# Fitting an antibody to archaeal Gar1

How does an antibody grip a surface that mixes charged side chains, aromatic rings and exposed backbone? Polar groups are already comfortable in water, so a binder that covers them must offer well-placed partners in return. That is the problem posed by this site on Gar1, an archaeal protein of the H/ACA RNA-protein complex.

Target sequence: MNITYNVIENLKKLGTIINIRKDILIARSIKPPKIGEEVFDYRGTPIGHVTSIFGPVKSPYFRVRLKNDVKPKGYVFGGEYNGRGKEKGKKGVD

Starting antibody Fv: VH: EVQLVESGGGLVQPGGSLRLSCAASGLTISDDDMSWVRQAPGKGLEWVSVFLGSGRTNNADSVKGRFTISRDNSKNTLYLQMNSLRAEDTAVYYCARHDSAGGMDVWGQGTTVTVSS VL: DIQMTQSPSSLSASVGDRVTITCRASQSIYSPLNWYQQKPGKAPKLLIYAESNLESGVPSRFSGSGSGTDFTLTISSLQPEDFAIYYCQETDNRTLRYTFGPGTKVDIK

Predicted structure:
């Protein structure tokens, strides 16, 4: 989809994966995370969203609630969107 | 316990066609991203084609328009249809499964394709 | 397209030596870079995924590092079973391509 391709072109490493238990992923941030931020794999496929931020002031850890049946490795990625158009991640996103 | 087995290689004339198969066991190919990678005699590895779990595909420029990757989920099998074969397509062809970092963590043992007059 | 080079193309080393292999991309890589080992007559084996992460079952003498355009595979103390060809592999997530480096052969001195 066109939205997925735009995310791929702006995709950047968000964090290094530390641990995964069930549907909870903990990462160390590379880029400052935001609570609620959608998280992607290297292909730009949505894998979850940030639920909390904790630990050191510089380069904190963050938690990601994973979607079902995703198995990320190495990194999690974030994308950037300008302005306040339609929200991606809402049900029925076109 | 996870295994990929390639088959369908052989000797073929330039301009000919072959279809390679990669039968999977211990994994479900519809859940994984899968690639074909080839290696010409005495040469390095060359990525050829990928089939994502989502159904999206892509080919290397060297084979675009001549090769088609496909899968049959009911047979748990990946295919590579190779048309308009050339001498430079002579290689061992591996199928491989990608992990979620794009690394290929499971490989078959390969099947040999020889394109020769 | 991203082109990969590896340095050196070949090297000779003794058991116990520290070996360093370099992989260079023609432009910055923001997607994962992976490393493979291949022995004669065998399929490649994944060693390192996403620059620095050891694949399960790979000995701790292997390590990876780097970012941007320059990446390194290090074997801290070469063992007899490490004589092989080593390949780096990048992902280009914008065009969904996977490019291998040309390989580095590690031989017995």
């Amino acid at each position: 989809m066109n939205i997925t391709y735009n995310v791929i072109e702006n995709l950047k490493k968000l964090g290094t994966i530390i641990n995964i238990r069930k549907d909870i992923l903990i990462a160390r941030s590379i880029k400052p995370p935001k609570i609620g931020e959608e998280v992607f794999d290297y292909r730009g496929t949505p894998i979850g969203h940030v639920t909390s931020i904790f630990g050191p002031v510089k380069s904190p850890y963050f938690r990601v609630r994973l979607k079902n049946d995703v198995k990320p490795k190495g990194y999690v990625f974030g994308g950037e969107y300008n302005g306040r158009g339609k929200e991606k991640g809402k049900k029925g996103v076109d | 316990e996870v295994q990929l087995v390639e088959s369908g290689g052989g000797l073929v004339q330039p301009g000919g066609s072959l279809r390679l198969s990669c039968a999977a066991s211990g994994l479900t190919i519809s859940d994984d991203d899968m690639s074909w990678v080839r290696q010409a005699p005495g040469k390095g590895l060359e990525w050829v084609s990928v089939f994502l779990g989502s159904g999206r595909t892509n080919n290397a420029d060297s084979v675009k328009g001549r090769f088609t990757i496909s899968r049959d989920n009911s047979k748990n099998t990946l295919y590579l249809q190779m048309n308009s074969l050339r001498a430079e397509d002579t290689a061992v062809y591996y199928c491989a499964r990608h992990d979620s970092a794009g690394g290929m963590d499971v490989w078959g043992q390969g099947t040999t394709v020889t394109v020769s007059s | 397209d991203i082109q990969m080079t590896q340095s050196p193309s070949s090297l000779s080393a003794s058991v116990g030596d520290r070996v360093t292999i370099t992989c260079r991309a023609s432009q910055s890589i923001y997607s994962p870079l992976n490393w493979y080992q291949q022995k004669p007559g065998k399929a490649p084996k994944l060693l390192i995924y996403a620059e620095s992460n050891l694949e399960s079952g790979v000995p701790s003498r292997f390590s990876g590092s780097g970012s941007g355009t320059d990446f390194t595979l290090t074997i801290s103390s070469l063992q007899p079973e490490d004589f092989a060809i080593y390949y780096c592999q990048e992902t280009d997530n914008r065009t969904l391509r996977y490019t291998f480096g040309p390989g580095t052969k590690v031989d017995i001195k």

All structures and outcomes here are computed, by predicting each complex and assessing its interface, and none is measured. Antibody residues are marked VH or VL and numbered sequentially along each chain; unmarked residues belong to Gar1.

The site spans a short helix (I8 to N10), strand residues such as K13, Y75 and F77, and loops carrying Y42, R43 and K73. Each round modifies the running best, initially the starting design, and is compared with it.

## Round 1: VL N93D

VL N93, in CDR-L3, packs on Y42 and hydrogen-bonds to its backbone. What happens when the amide becomes an acid?

Prediction: The variant is predicted to bind much more weakly, and no reliable pose emerges. Aspartate cannot donate a hydrogen bond as asparagine can, so it may be a poor partner for backbone carbonyls.

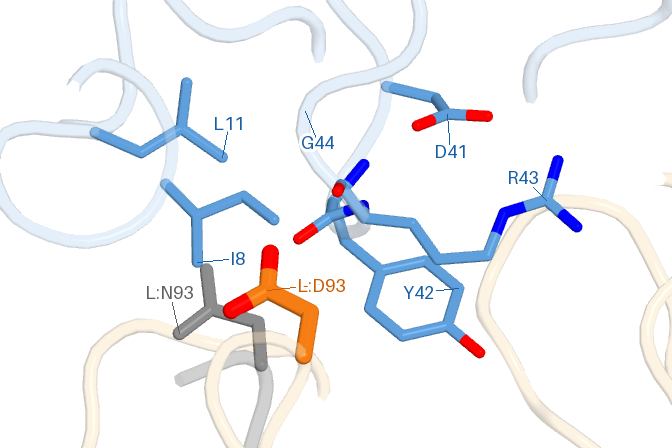
VL N93D laid onto the earlier pose near Y42 and R43, with the old side chain gray, the new one orange and target residues blue. Each close-up shows one of several predicted models, with close polar atoms joined by dashes; a bond that most other predictions lack is treated as absent in the text.

## Round 2: VH D105E

VH D105, in CDR-H3, has no stable target contact. What does a longer acid do?

Prediction: Predicted binding is essentially unchanged. The glutamate forms a salt bridge with K73, but that lysine already pairs with VH D99 and VL E55, so another partner probably adds little.

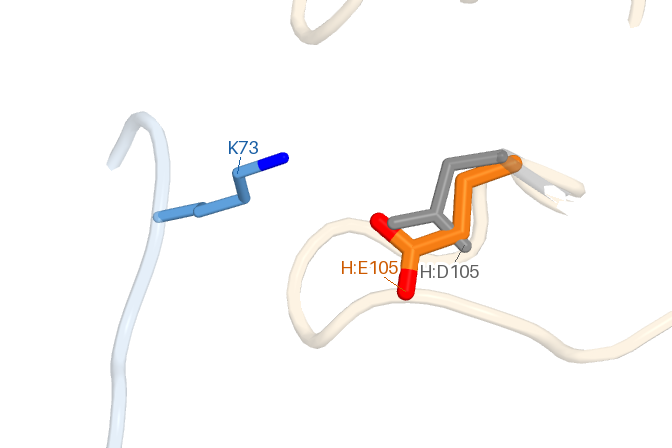
VH D105E with K73.

## Round 3: VL Y30W

VL Y30, in CDR-L1, only grazes K13 and F77. How does a larger ring fare?

Prediction: The variant is predicted to bind about as well. The tryptophan's backbone hydrogen-bonds to K13, while VH S100 stops packing on P72. The ring itself appears to find nothing to grip.

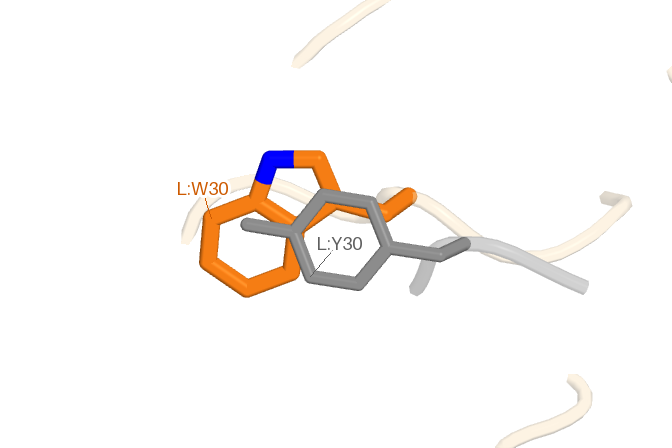
VL Y30W, with no target residue close enough to be drawn.

## Round 4: VL I29P/N93R

VL I29, in CDR-L1, makes no lasting target contact, while VL N93 rests on Y42 and bonds to its backbone. What follows from proline and arginine here?

Prediction: The pair is predicted to bind more tightly and becomes the running best. VL P29 packs on K12 and forms a main-chain hydrogen bond with K13. VL R93 keeps the Y42 contacts, packs on L11 and reaches the backbone of I8. Elsewhere, VH D32 replaces VH D33 as the salt-bridge partner of R43, and VH S100 gains a main-chain bond with Y42. Proline may steady its loop while arginine links the helix to the Y42 loop, but their contributions cannot be separated.

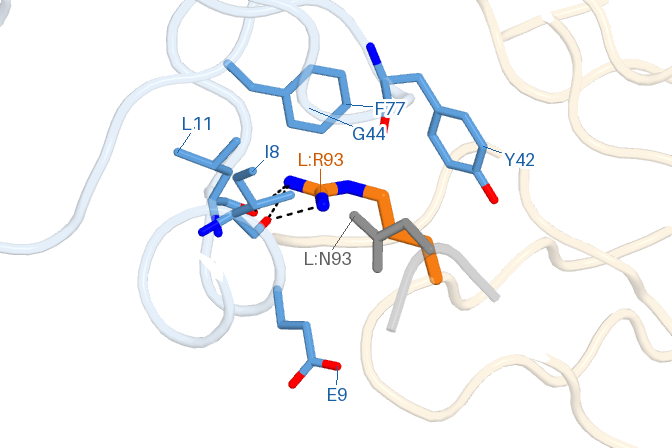
VL N93R with I8, L11 and Y42.

## Round 5: VH S100H/G102H

In CDR-H3, VH S100 bonds to the backbones of Y42 and K71, and VH G102 brushes Y42. How does the loop respond to two histidines?

Prediction: Together they are predicted to impair binding severely, leaving no dependable pose. The rings may crowd a closely fitting loop, though either alone could be responsible.

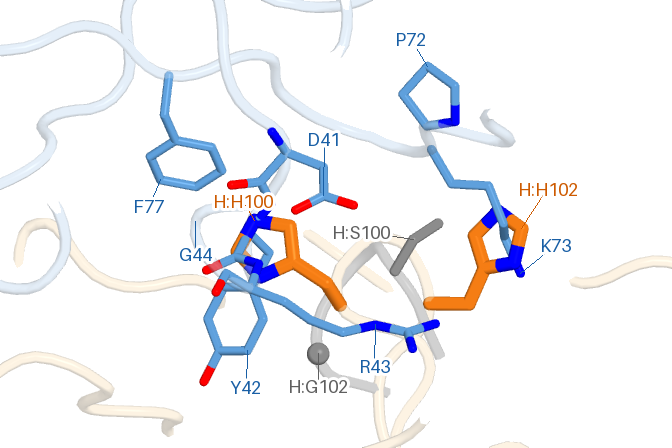
VH S100H/G102H laid onto the earlier pose near Y42, P72 and K73.

## Round 6: VL L96K

VL L96, in CDR-L3, has no consistent contact with Gar1. Does a positive charge matter here?

Prediction: Modelled binding stays about level, so the substitution is not kept. The lysine only skims E9, apparently too loosely to contribute.

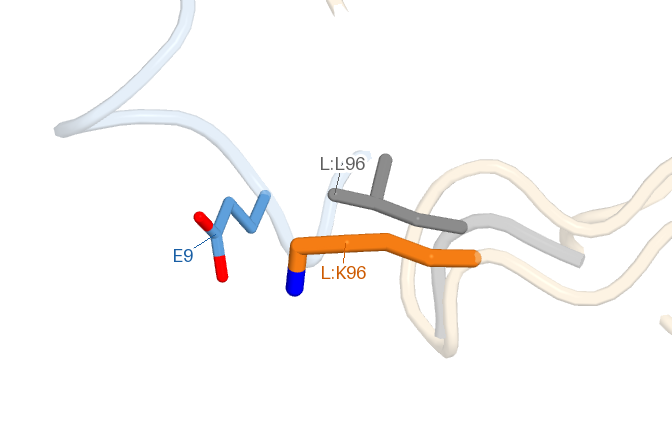
VL L96K with E9.

## Round 7: VL Y49Q/R93G

Framework residue VL Y49 packs on K73 and G74. VL R93 packs on L11 and Y42 and bonds to the backbones of I8 and Y42. What do glutamine and glycine make of these positions?

Prediction: This design is predicted to bind far more weakly. The pose shifts, the glutamine loses steady contact, and the glycine scarcely reaches Y42 and R43. Removing packing from two parts of the site probably explains the drop, in unknown shares.

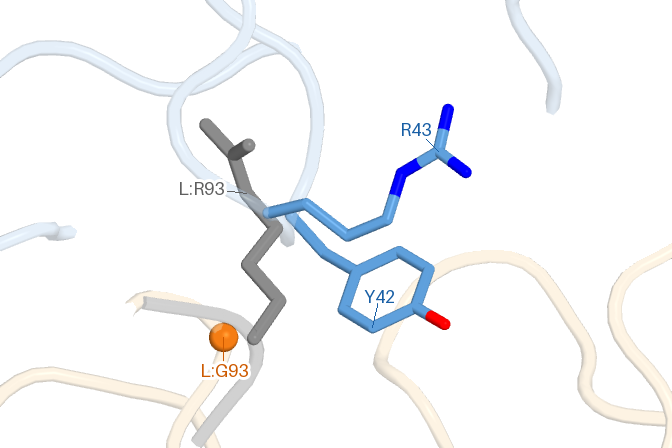
VL R93G near Y42 and R43, with the old binder laid onto the new pose.

## Round 8: VH S100P, VL R93K

VH S100 bonds to the backbones of Y42 and K71, and VL R93 to those of I8 and Y42. How do proline and lysine compare?

Prediction: The combination is predicted to impair binding greatly. Both still bond to Y42, but the proline merely packs on K71, and the lysine lets go of I8 and L11. The loss may reflect the missing serine hydroxyl, the missing guanidinium with its spread of donors, or both.

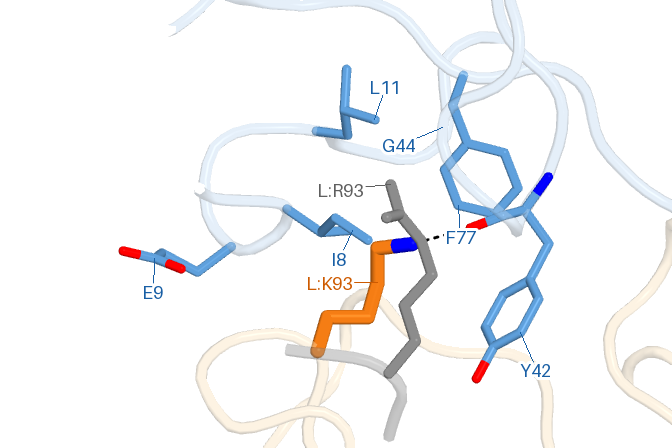
VL R93K with I8, L11 and Y42.

## Round 9: VH R56W, VL E51M

VH R56, in CDR-H2, forms a salt bridge with E9. VL E51, in CDR-L2, pairs with K13 and both packs on and hydrogen-bonds to Y75. What if both become hydrophobic?

Prediction: The variant is predicted to bind much more weakly, with no trustworthy pose. Stripping these polar target groups of their partners is a plausible cause, but neither substitution is tested alone.

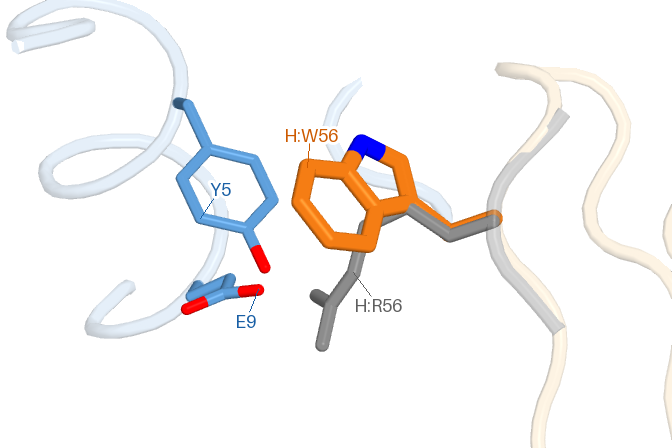
VH R56W laid onto the earlier pose near Y5 and E9.

## Round 10: VL D92L/R94E

In CDR-L3, VL D92 has no stable target contact, and VL R94 lightly touches E9 and N10. What comes of removing one charge and reversing the other?

Prediction: These substitutions are predicted to impair binding. The leucine finds no partner, the glutamate grazes E9, and VL S28 and VL P29 lose their hold on K12 and K13. Repulsion from E9 or a reshaped loop could be responsible.

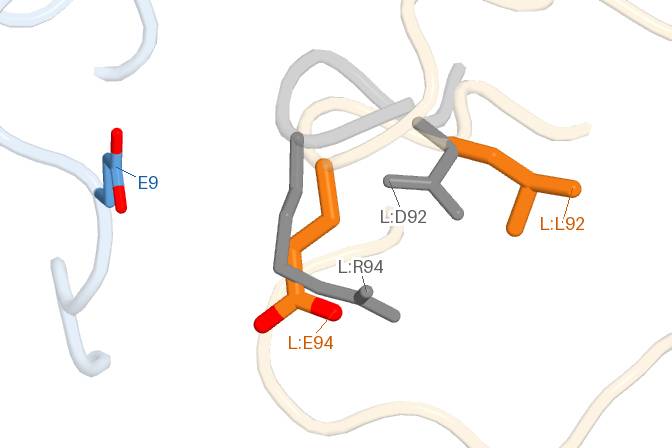
VL D92L/R94E near E9, with the old binder laid onto the new pose.

## Round 11: VH R56K

VH R56 packs against E9 and forms a salt bridge with it. How does lysine compare?

Prediction: Little changes in predicted binding, and arginine stays. Lysine preserves the salt bridge, suggesting that either base can serve here.

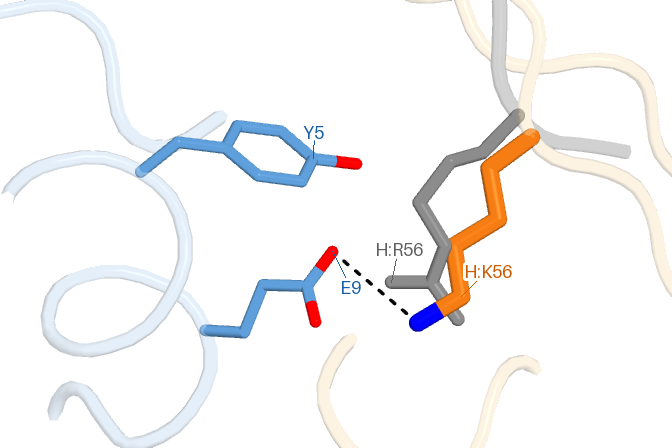
VH R56K with Y5 and E9.

## Round 12: VH R56Y, VL R93Y

VH R56 pairs with E9, while VL R93 spans I8, L11 and Y42. What happens when both become tyrosine?

Prediction: The design is predicted to bind more weakly. In a shifted pose, VH Y56 packs on I3, Y5, K90 and K91, near the target's termini. VL Y93 packs on L11 and Y42 and bonds to the L11 backbone. This new contact apparently fails to repay the lost E9 salt bridge and backbone bonds to I8 and Y42.

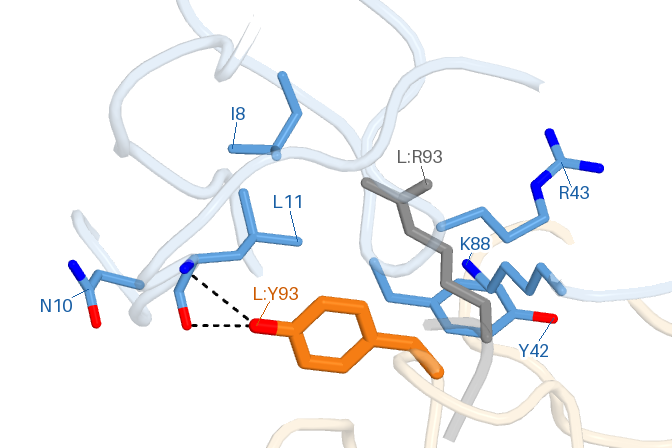
VL R93Y near I8, L11 and Y42, with the old binder laid onto the new pose.

## Round 13: VL P32V/L96K

VL P32, in CDR-L1, packs on Y42 and Y75, while VL L96 makes no steady contact. What does the lysine from round 6 do alongside a valine?

Prediction: This pair is predicted to improve binding and becomes the running best. Valine packs on the same tyrosines, and lysine now forms a salt bridge with E9, although VL E51 loses its own with K13. Since lysine alone made little difference, valine may fit the rings better or help position the lysine; it is not tested by itself.

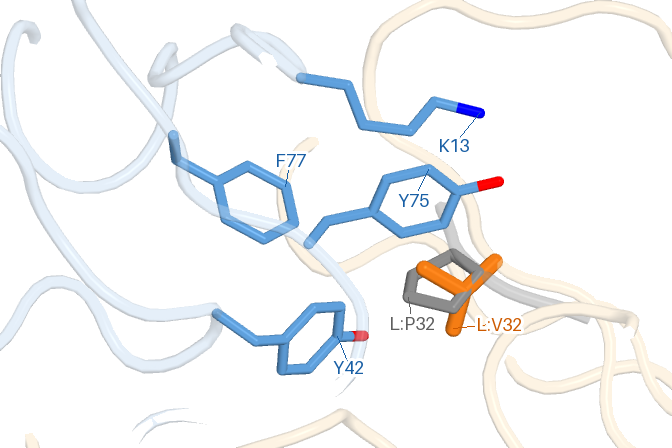
VL P32V with Y42, Y75 and F77.

## Round 14: VL T91Y

VL T91, in CDR-L3, hydrogen-bonds to Y42. What is the effect of moving its hydroxyl onto a ring?

Prediction: Tyrosine is predicted to impair binding. It packs on Y42 and R43 but gives up the hydrogen bond. The VH R56 bridge to E9 and the VH S100 bond to Y42 also vanish, suggesting that the bulk displaces the fit.

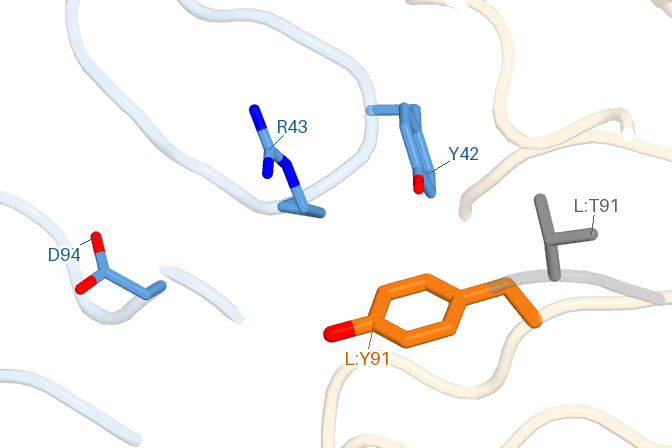
VL T91Y near Y42 and R43, with the old binder laid onto the new pose.

## Round 15: VH A101S

VH A101, in CDR-H3, packs on K73. Does adding a hydroxyl change anything?

Prediction: The serine variant is predicted to bind more tightly and becomes the running best. It still packs on K73, and VL A50 gains contact with G74. No new hydrogen bond appears, so the contacts do not fully explain the gain.

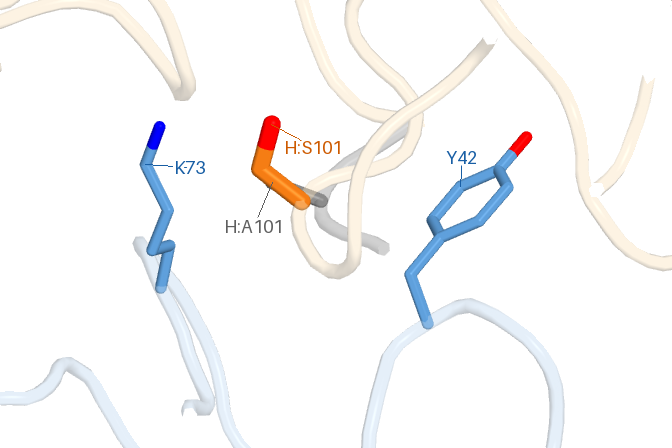
VH A101S with Y42 and K73.

## Round 16: VL S31T

VL S31, in CDR-L1, bonds to K13 through its own backbone. What does an extra methyl group do?

Prediction: Binding is predicted to remain about the same, and serine stays. The K13 bond persists, as suits a main-chain contact, although VL R93 loses the bond from its own backbone to Y42.

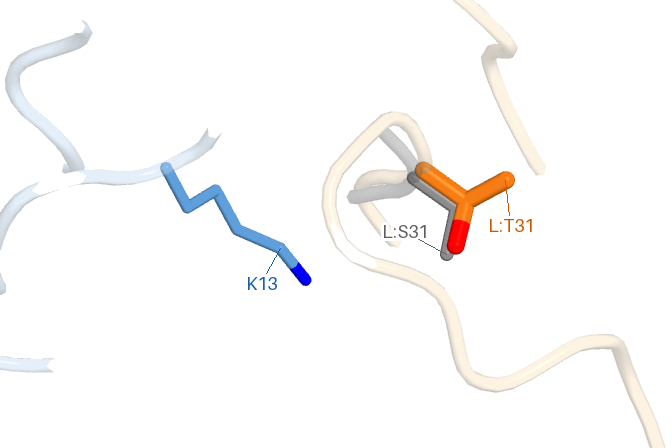
VL S31T with K13.

## Round 17: VH D31G, VL D92Y

VH D31, in CDR-H1, has no lasting target contact, and VL D92 just brushes Y42. What follows when both acids are replaced?

Prediction: The variant is predicted to bind more weakly. Glycine makes no steady contact, and tyrosine still only brushes Y42. VL R93 trades its bonds to the I8 and L11 backbones for one to R43, and VH S100 loses its Y42 bond. The effect is probably indirect, perhaps through loop shape.

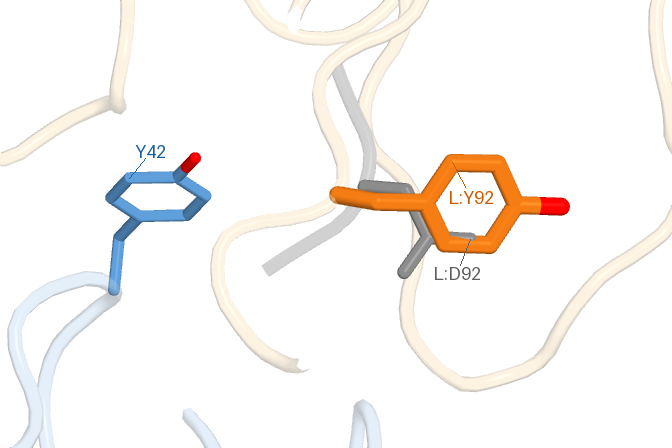
VL D92Y with Y42.

## Round 18: VL R93L

VL R93 now bonds to the backbones of I8, E9, L11 and Y42 and packs on Y42 and F77. How does leucine compare?

Prediction: Leucine is predicted to impair binding. It keeps the aromatic packing but loses the hydrogen bonds, and the VH R56 bridge to E9 also disappears. This lone substitution suggests that arginine's polar tip matters beyond its packing.

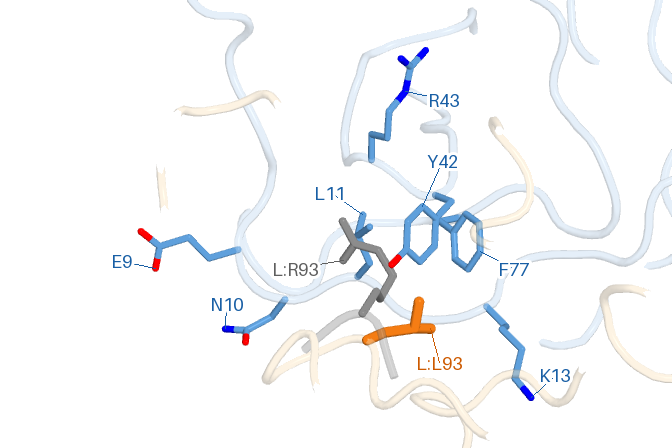
VL R93L with E9, L11, Y42 and F77.

## The resulting design

The overall best comes from round 15 and carries VH A101S and VL I29P/P32V/N93R/L96K. It is predicted to bind much more tightly than the starting design, with a confidently modelled interface.

Final sequence: VH: EVQLVESGGGLVQPGGSLRLSCAASGLTISDDDMSWVRQAPGKGLEWVSVFLGSGRTNNADSVKGRFTISRDNSKNTLYLQMNSLRAEDTAVYYCARHDSSGGMDVWGQGTTVTVSS VL: DIQMTQSPSSLSASVGDRVTITCRASQSPYSVLNWYQQKPGKAPKLLIYAESNLESGVPSRFSGSGSGTDFTLTISSLQPEDFAIYYCQETDRRTKRYTFGPGTKVDIK

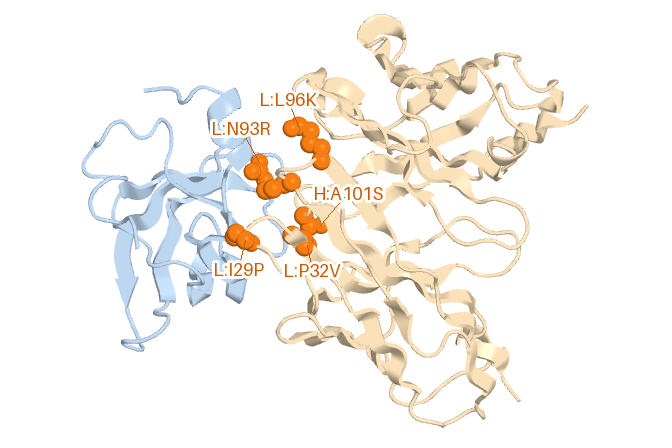
The final complex, with Gar1 pale blue, the antibody pale orange and side chains that differ from the start as orange spheres.

## What Gar1 asks of a binder

The predictions favor an interface centered on Y42 and the nearby exposed backbone. VL 93 suits arginine, which offers both packing and far-reaching hydrogen-bond donors. Around Y42, the favored side chains are compact: threonine at VL 91, valine at VL 32 and serine at VH 100. Proline at VL 29, introduced together with the arginine, lies against K12 and K13.

Farther out, the favored design matches charges: a base at VH 56 and lysine at VL 96 face E9, VH D32 faces R43, and VH D99 and VL E55 face K73. VH S101 and VL Y49 pack on K73, while VL E51 holds Y75.

The predictions disfavor aspartate or leucine at VL 93 and a bulky ring at VL 91. Paired substitutions also advise caution over enlarging VH 100 and VH 102, placing an acid near E9, removing its basic partner, or replacing VL D92. An extra contact is not enough in itself: added bulk or another salt bridge can leave predicted binding no better, especially when it displaces existing backbone hydrogen bonds.